An arginine flanked by two hydrophobic residues on a beta strand is the most distinctive feature of this site, which also takes in a leucine-rich helical surface. The target is a PqqD family protein from Ignicoccus, and the binder is an antibody Fv. All structures and outcomes here are computational predictions, not measurements, with each change judged from the modelled interface.

Target sequence: MLRAEGEVIRVEGNKALLRKGKRKFEMGLGALLLWEAFKEGATVEEVRAQIIALTGMSRDEAERIVHEFVSIGMKSGLIVAPSP

Starting Fv: VH: EVQLQESGPSLVKPSQTLSLTCSVTGDSIGINFLSWIRKFPGNKLEYMGYIEEDGSTNYHPSLKSRISITRDTSKNQYYLQLNSVTTEDTATYYCASENLRVWGAGTTVTVSS VL: DIVLTQSPATLSVTPGDSVSLSCRASQSVGFVLHWYQQKSHESPRLLIKYLLFRASGIPSRFSGSGSGTDFTLSINSVETEDFGMYFCQQELSAPYTFGGGTKLEIK

HC and LC mark the binder's heavy and light chains, each numbered sequentially; residues without a prefix belong to the target. Initially, HC faces the strand residues Ile9, Arg10, Arg19 and Lys24, while LC covers Val11 and the helical residues Leu29, Leu32, Leu33, Glu36, Ala37 and Leu54. Each design is compared with the parent sequence, meaning the best so far.

Design 1 combines HC Gly30 to Ser, HC Phe33 to Leu and LC Leu92 to Tyr, and is expected to be a stronger binder. In CDR-H1, the serine hydrogen-bonds to Arg19, which glycine only grazed, and the leucine keeps phenylalanine's packing against Ile9 and Arg10. In CDR-L3, the larger tyrosine rests on Leu29, which leucine hardly reached. Either added contact could help, and all three substitutions enter the parent sequence.

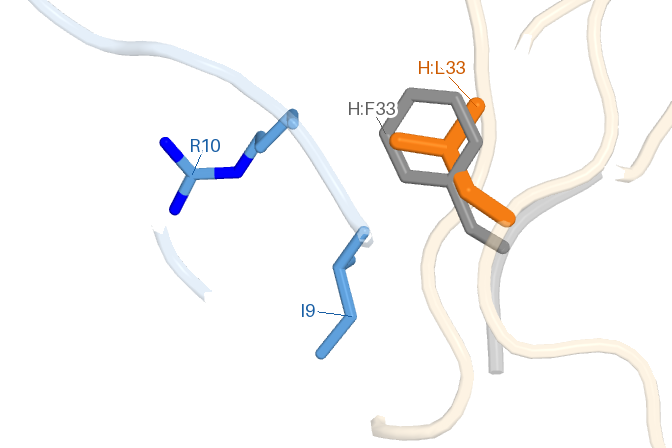
HC Phe33 to Leu beside Ile9 and Arg10, with the old side chain gray, the new one orange and target residues blue. The close-ups each come from a single predicted structure, whose polar contacts are dashed; some don't hold up in repeat predictions, and the text doesn't count them.

Design 2 tries HC Glu52 to Asp, LC Phe53 to Tyr and LC Tyr92 to His, for a large predicted loss. The shorter aspartate in CDR-H2 keeps the Arg10 salt bridge but stops packing there, and histidine largely gives up Leu29. The CDR-L2 tyrosine still covers Leu33, Glu36 and Ala37, adding a hydrogen bond to the Leu33 backbone, but framework LC Lys49 loses its Glu36 salt bridge. These losses may outweigh the new bond.

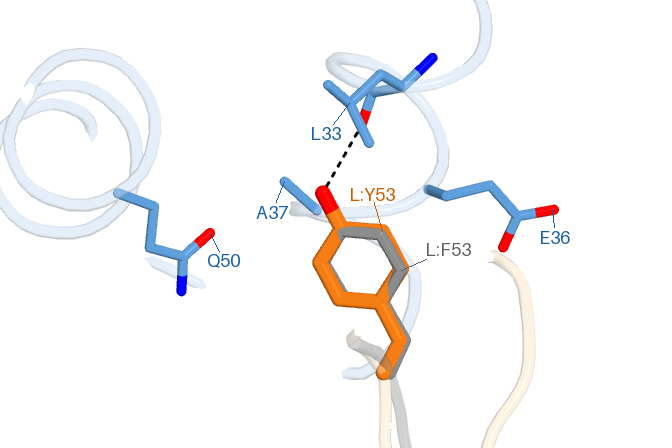
LC Phe53 to Tyr near Leu33, Glu36, Ala37 and Gln50.

In design 3, HC Tyr50 to Phe, HC Glu98 to Asp and LC Phe31 to Asn are together predicted to impair binding. HC position 50 lies against Arg10 with or without its hydroxyl. The CDR-H3 aspartate sits close to the like-charged Glu7, and the small, polar asparagine in CDR-L1 nearly abandons phenylalanine's contacts with Leu29 and Leu33. Repulsion and lost hydrophobic burial are both plausible costs.

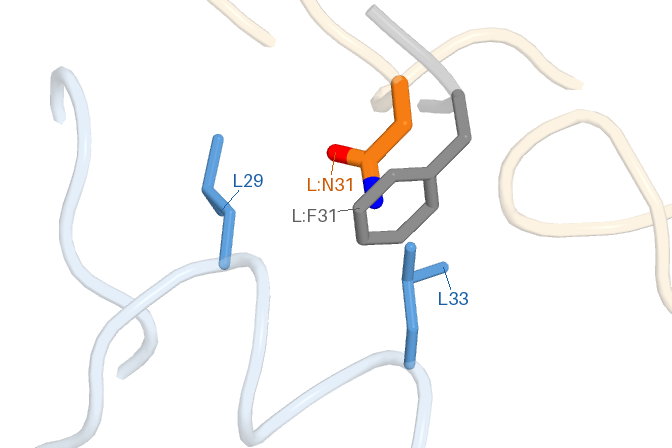
LC Phe31 to Asn opposite Leu29 and Leu33.

Design 4 makes HC Leu33 to Met, LC Val32 to Lys and LC Leu51 to Ile, which is predicted to be severely damaging. The model cannot place this Fv reliably, so the new contacts are unknown. Previously, HC Leu33 met Ile9 and Arg10, LC Leu51 had no consistent partner, and LC Val32 sat against Val11. A charge at that nonpolar contact is one suspect.

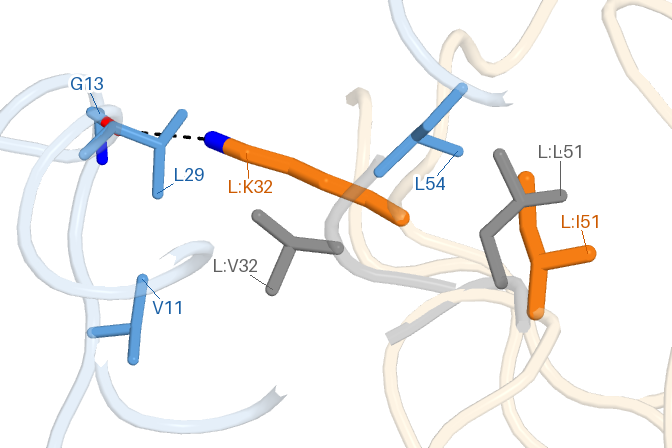
LC Val32 to Lys and LC Leu51 to Ile, with Val11, Gly13, Leu29 and Leu54.

With HC Glu98 to Gln, LC Phe31 to Tyr and LC Tyr50 to Glu, design 5 is expected to be a much weaker binder. Again, no trustworthy pose emerges. In the parent sequence, HC Glu98 only brushes Glu7, whereas the two rings cover the helical leucines. LC Tyr50, in CDR-L2, lies against Leu32 and Glu36, so glutamate could both remove packing and introduce repulsion.

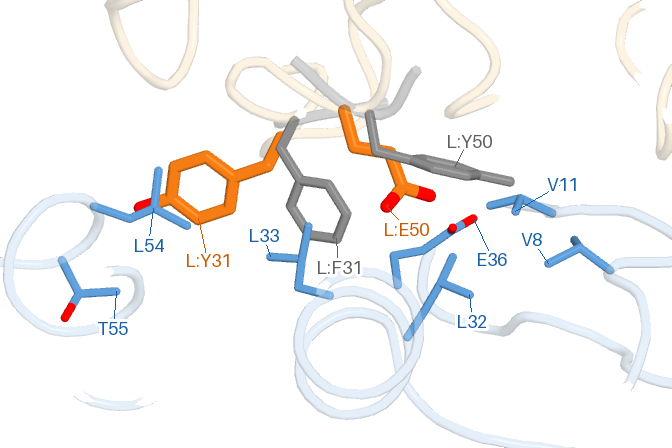
LC Tyr50 to Glu and LC Phe31 to Tyr near Leu32, Leu33 and Glu36.

Design 6 carries HC Asn32 to Ile, LC Tyr50 to Ser and LC Leu52 to Phe, and is predicted to be strongly deleterious. Its placement is uncertain too. Isoleucine cannot reproduce asparagine's side-chain hydrogen bonds to Glu7 and Arg19, serine lacks the ring that covered Leu32, and phenylalanine might crowd Leu54, where leucine packed. Their effects cannot be separated.

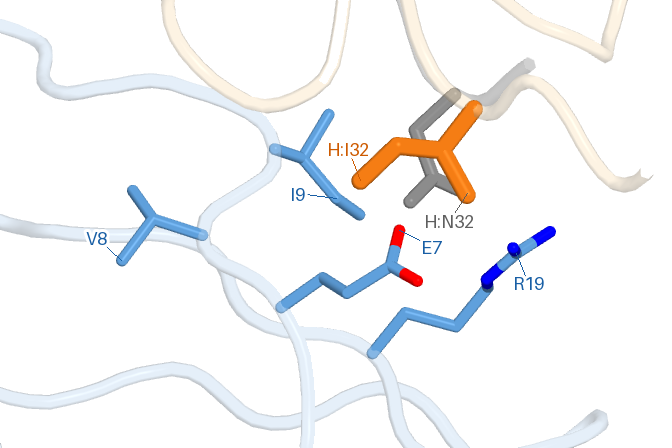
HC Asn32 to Ile beside Glu7, Ile9 and Arg19.

Design 7 introduces HC Glu53 to Val, LC Phe53 to Val and LC Ser56 to Thr, bringing a steep predicted loss. The HC valine forfeits salt bridges to Arg19 and Lys24. The LC valine only skims Leu33, where the ring spanned Leu33, Glu36 and Ala37. Threonine turns a faint contact with Glu40 into a hydrogen bond, apparently too little compensation.

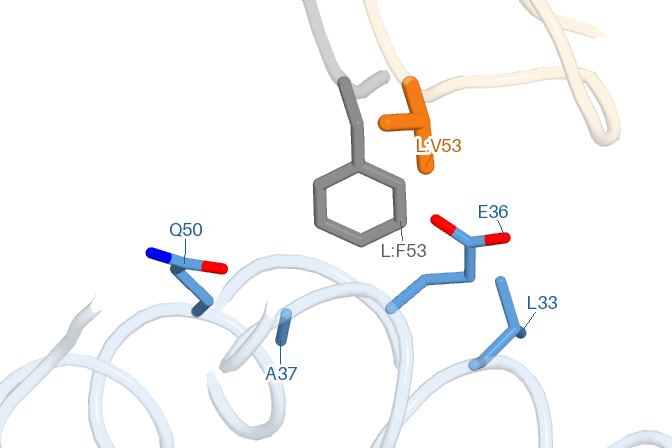
LC Phe53 to Val facing Leu33, Glu36 and Ala37.

For design 8, HC Glu52 to Asn, LC Phe31 to Asn and LC Tyr96 to Leu are predicted to be damaging. The Arg10 salt bridge becomes a neutral hydrogen bond, and LC Asn31 again leaves the leucines mostly uncovered. In CDR-L3, leucine cannot replace tyrosine's hydrogen bond to the Val11 backbone. Each could contribute.

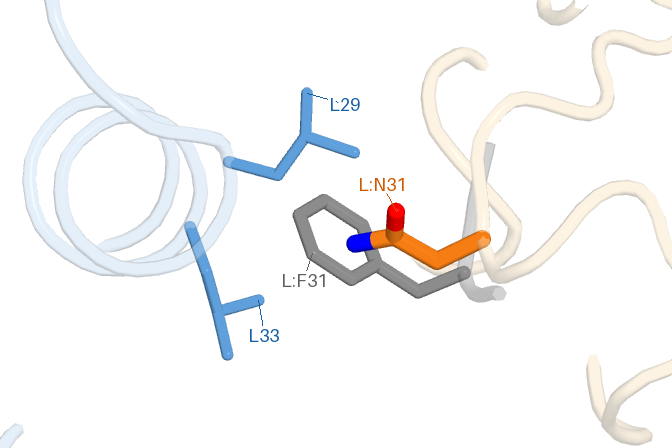
LC Phe31 to Asn next to Leu29 and Leu33.

Design 9 pairs LC Leu52 to Val with LC Ser93 to Asp, and is predicted to improve binding. Valine retains the contact with Leu54, while neither residue at LC position 93 engages the target consistently. The HC Ser30 bond to Arg19 and the HC Glu53 bridge to Lys24 drop out, so the contacts do not explain the gain. Both substitutions are kept.

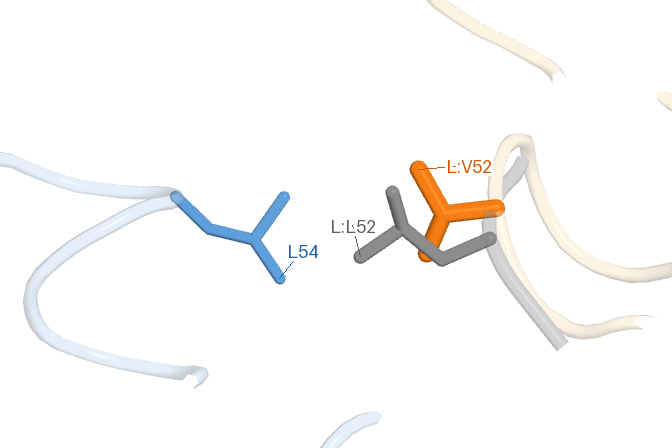
LC Leu52 to Val against Leu54.

Design 10, with LC Gly30 to Ser and LC Glu91 to Arg, is predicted to be beneficial. Serine adds a light touch on Leu29. Arginine gives up glutamate's packing and backbone hydrogen bond at Val11, while HC Asn99 regains a bond to the Val8 backbone. This trade offers no clear explanation, but both substitutions join the parent sequence.

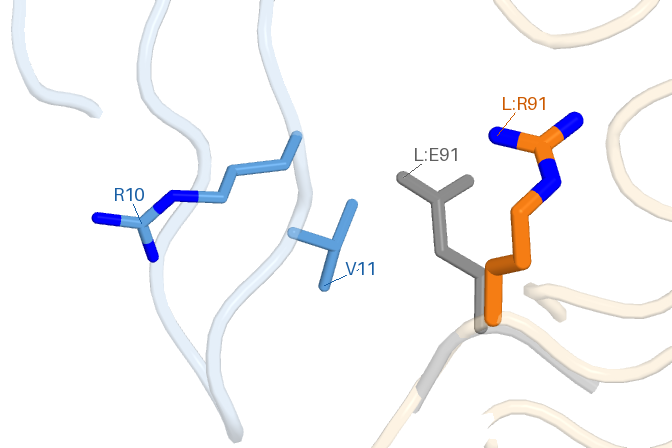
LC Glu91 to Arg near Arg10 and Val11.

Design 11 changes HC Asn32, HC Glu52 and HC Glu53 to Asp, and is predicted to be roughly neutral. HC Asp32 exchanges hydrogen bonds to Glu7 and Arg19 for an Arg19 salt bridge. HC Asp52 still pairs with Arg10, though without the packing, and HC position 53 switches from Arg19 to Lys24. Every basic partner has an acid, which may explain the tolerance. The parent sequence stays.

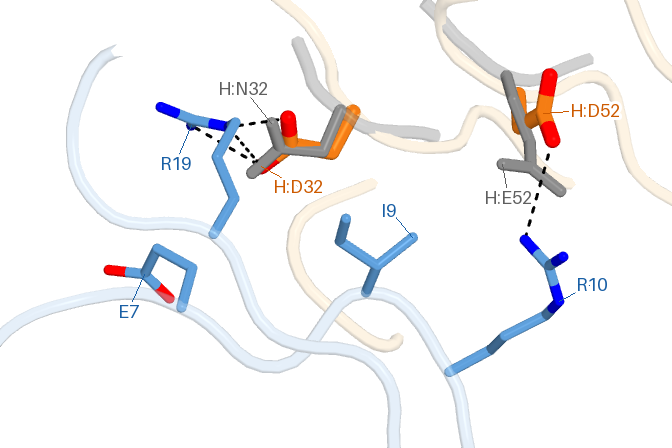
HC Asn32 to Asp and HC Glu52 to Asp, with Glu7, Ile9, Arg10 and Arg19.

In design 12, HC Ile29 to Asp, HC Asn32 to Asp and LC Leu33 to Val give a predicted gain. HC Asp32 again trades its hydrogen bonds for the Arg19 salt bridge, which HC Glu53 relinquishes, and keeps packing against Ile9 and Arg19. The other two positions make no lasting contact before or after, while LC Tyr92 now reaches Asn14. The new bridge may help, but its effect is not isolated. All three carry forward.

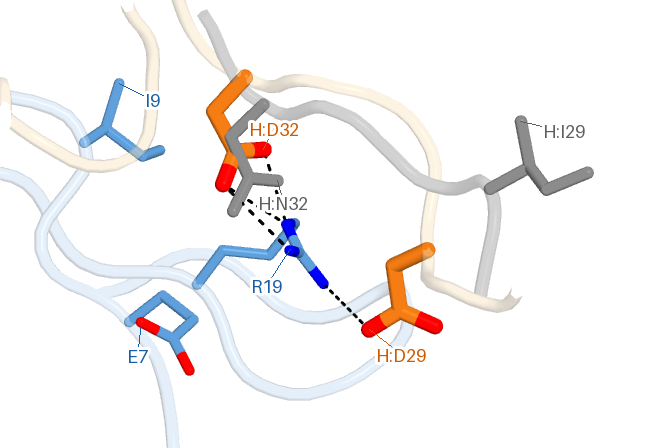
HC Asn32 to Asp and HC Ile29 to Asp near Glu7, Ile9 and Arg19.

Design 13 tests LC Phe31 to Leu with LC Phe53 to Tyr, and is expected to be a far weaker binder. Where phenylalanine spanned Leu29, Leu32 and Leu33, leucine holds only Leu33. Tyrosine keeps its packing and again bonds to the Leu33 backbone, while LC Asp93 loses a backbone bond to Gly13 that it makes in the current parent sequence. Reduced leucine coverage is a likely cost, though the added hydroxyl may also be unfavorable.

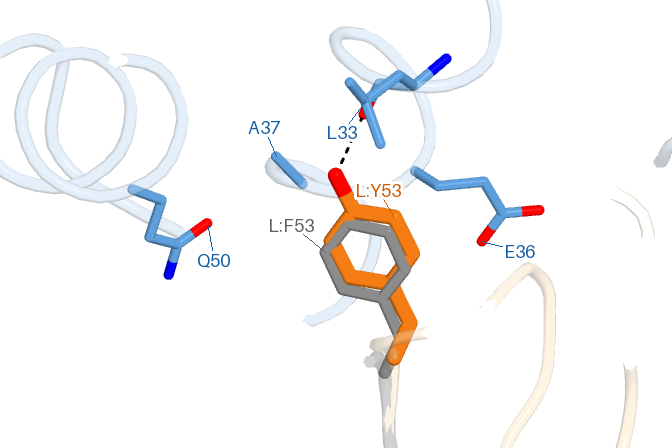
LC Phe53 to Tyr alongside Leu33, Glu36 and Ala37.

Design 14 alters CDR-L3 with LC Tyr92 to Trp, LC Asp93 to Glu and LC Tyr96 to Asp, and is predicted to impair binding sharply. Tryptophan keeps Leu29 but loses tyrosine's packing and hydrogen bonds at Gly13 and Asn14. The two new acids drop the backbone bonds to Gly13 and Val11. This loop seems to need a precise fit.

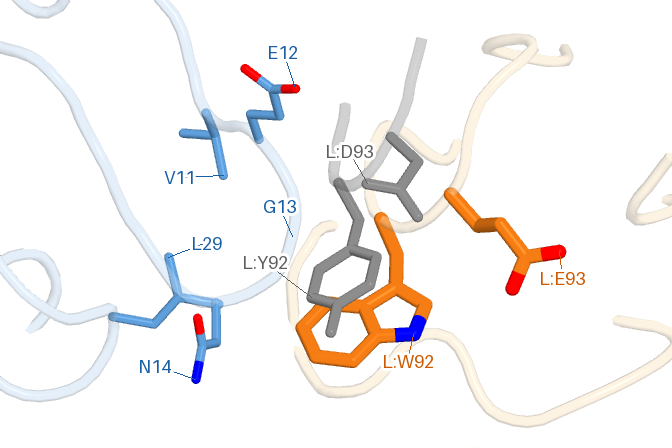
LC Tyr92 to Trp and LC Asp93 to Glu, with Glu12, Gly13, Asn14 and Leu29.

Design 15 uses LC Phe31 to Val, LC Tyr92 to Ile and LC Ala94 to Ser, for a predicted loss. Valine retains only Leu33 of the three leucines, isoleucine merely grazes Gly13 and Leu29, and serine loses alanine's marginal contact with Glu12. LC Asp93 and LC Tyr96 also lose their backbone bonds. The branched side chains probably cannot fill the space the rings occupied.

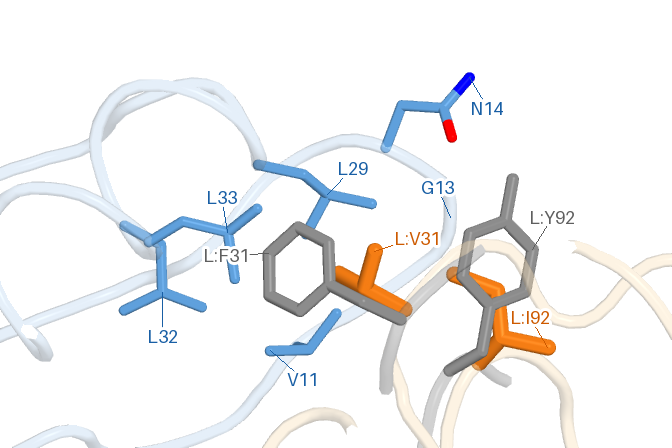
LC Tyr92 to Ile and LC Phe31 to Val near Gly13, Asn14, Leu29, Leu32 and Leu33.

In design 16, LC Phe31 to Leu and LC Tyr50 to His are predicted to be highly deleterious. Histidine stays against Leu32 and replaces packing on Glu36 with a hydrogen bond, but leucine scarcely reaches Leu29 or Leu33. Backbone bonds to Val8 and Gly13 also disappear. Once more, a polar contact apparently fails to offset lost packing.

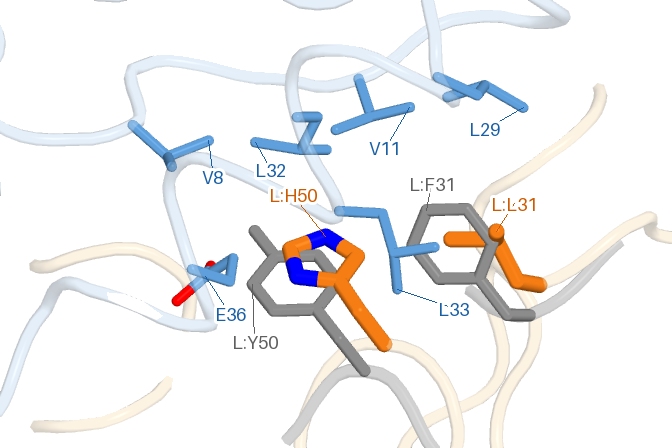
LC Tyr50 to His and LC Phe31 to Leu beside Leu29, Leu32, Leu33 and Glu36.

The best overall is design 12, which accumulates the substitutions from designs 1, 9, 10 and 12. It has a confidently modelled interface and is expected to be a much stronger binder than the starting Fv.

Its sequence: VH: EVQLQESGPSLVKPSQTLSLTCSVTGDSDSIDLLSWIRKFPGNKLEYMGYIEEDGSTNYHPSLKSRISITRDTSKNQYYLQLNSVTTEDTATYYCASENLRVWGAGTTVTVSS VL: DIVLTQSPATLSVTPGDSVSLSCRASQSVSFVVHWYQQKSHESPRLLIKYLVFRASGIPSRFSGSGSGTDFTLSINSVETEDFGMYFCQQRYDAPYTFGGGTKLEIK

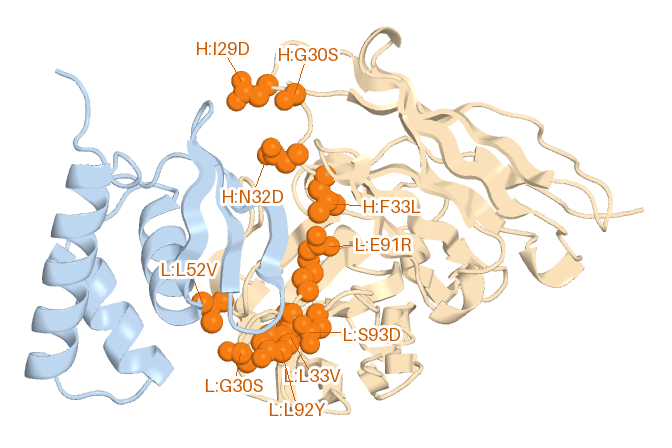
The final complex, with the target pale blue, the binder pale orange and substituted side chains as orange spheres.

The predictions favor aromatic coverage of the helical surface: LC Phe31 across Leu29, Leu32 and Leu33, LC Tyr50 against Leu32 and Glu36, and LC Phe53 over Leu33, Glu36 and Ala37. LC Tyr92 links Leu29 to the Gly13 and Asn14 loop. Every design replacing one of these rings is predicted to be weaker, although none changes a ring alone.

On the strands, the predictions favor acids at HC positions 32, 52 and 53, facing Arg19, Arg10 and Lys24, with some latitude in length at the latter two. Small hydrophobic side chains suit LC positions 32 and 52, against Val11 and Leu54. The LC Lys49 bridge to Glu36 looks worth preserving, as do the bonds from LC Asp93 and LC Tyr96 to the target's backbone. The predictions argue against shrinking the rings, putting charge into the hydrophobic contacts, neutralizing the salt-bridging acids, or sacrificing broad packing for an extra hydrogen bond.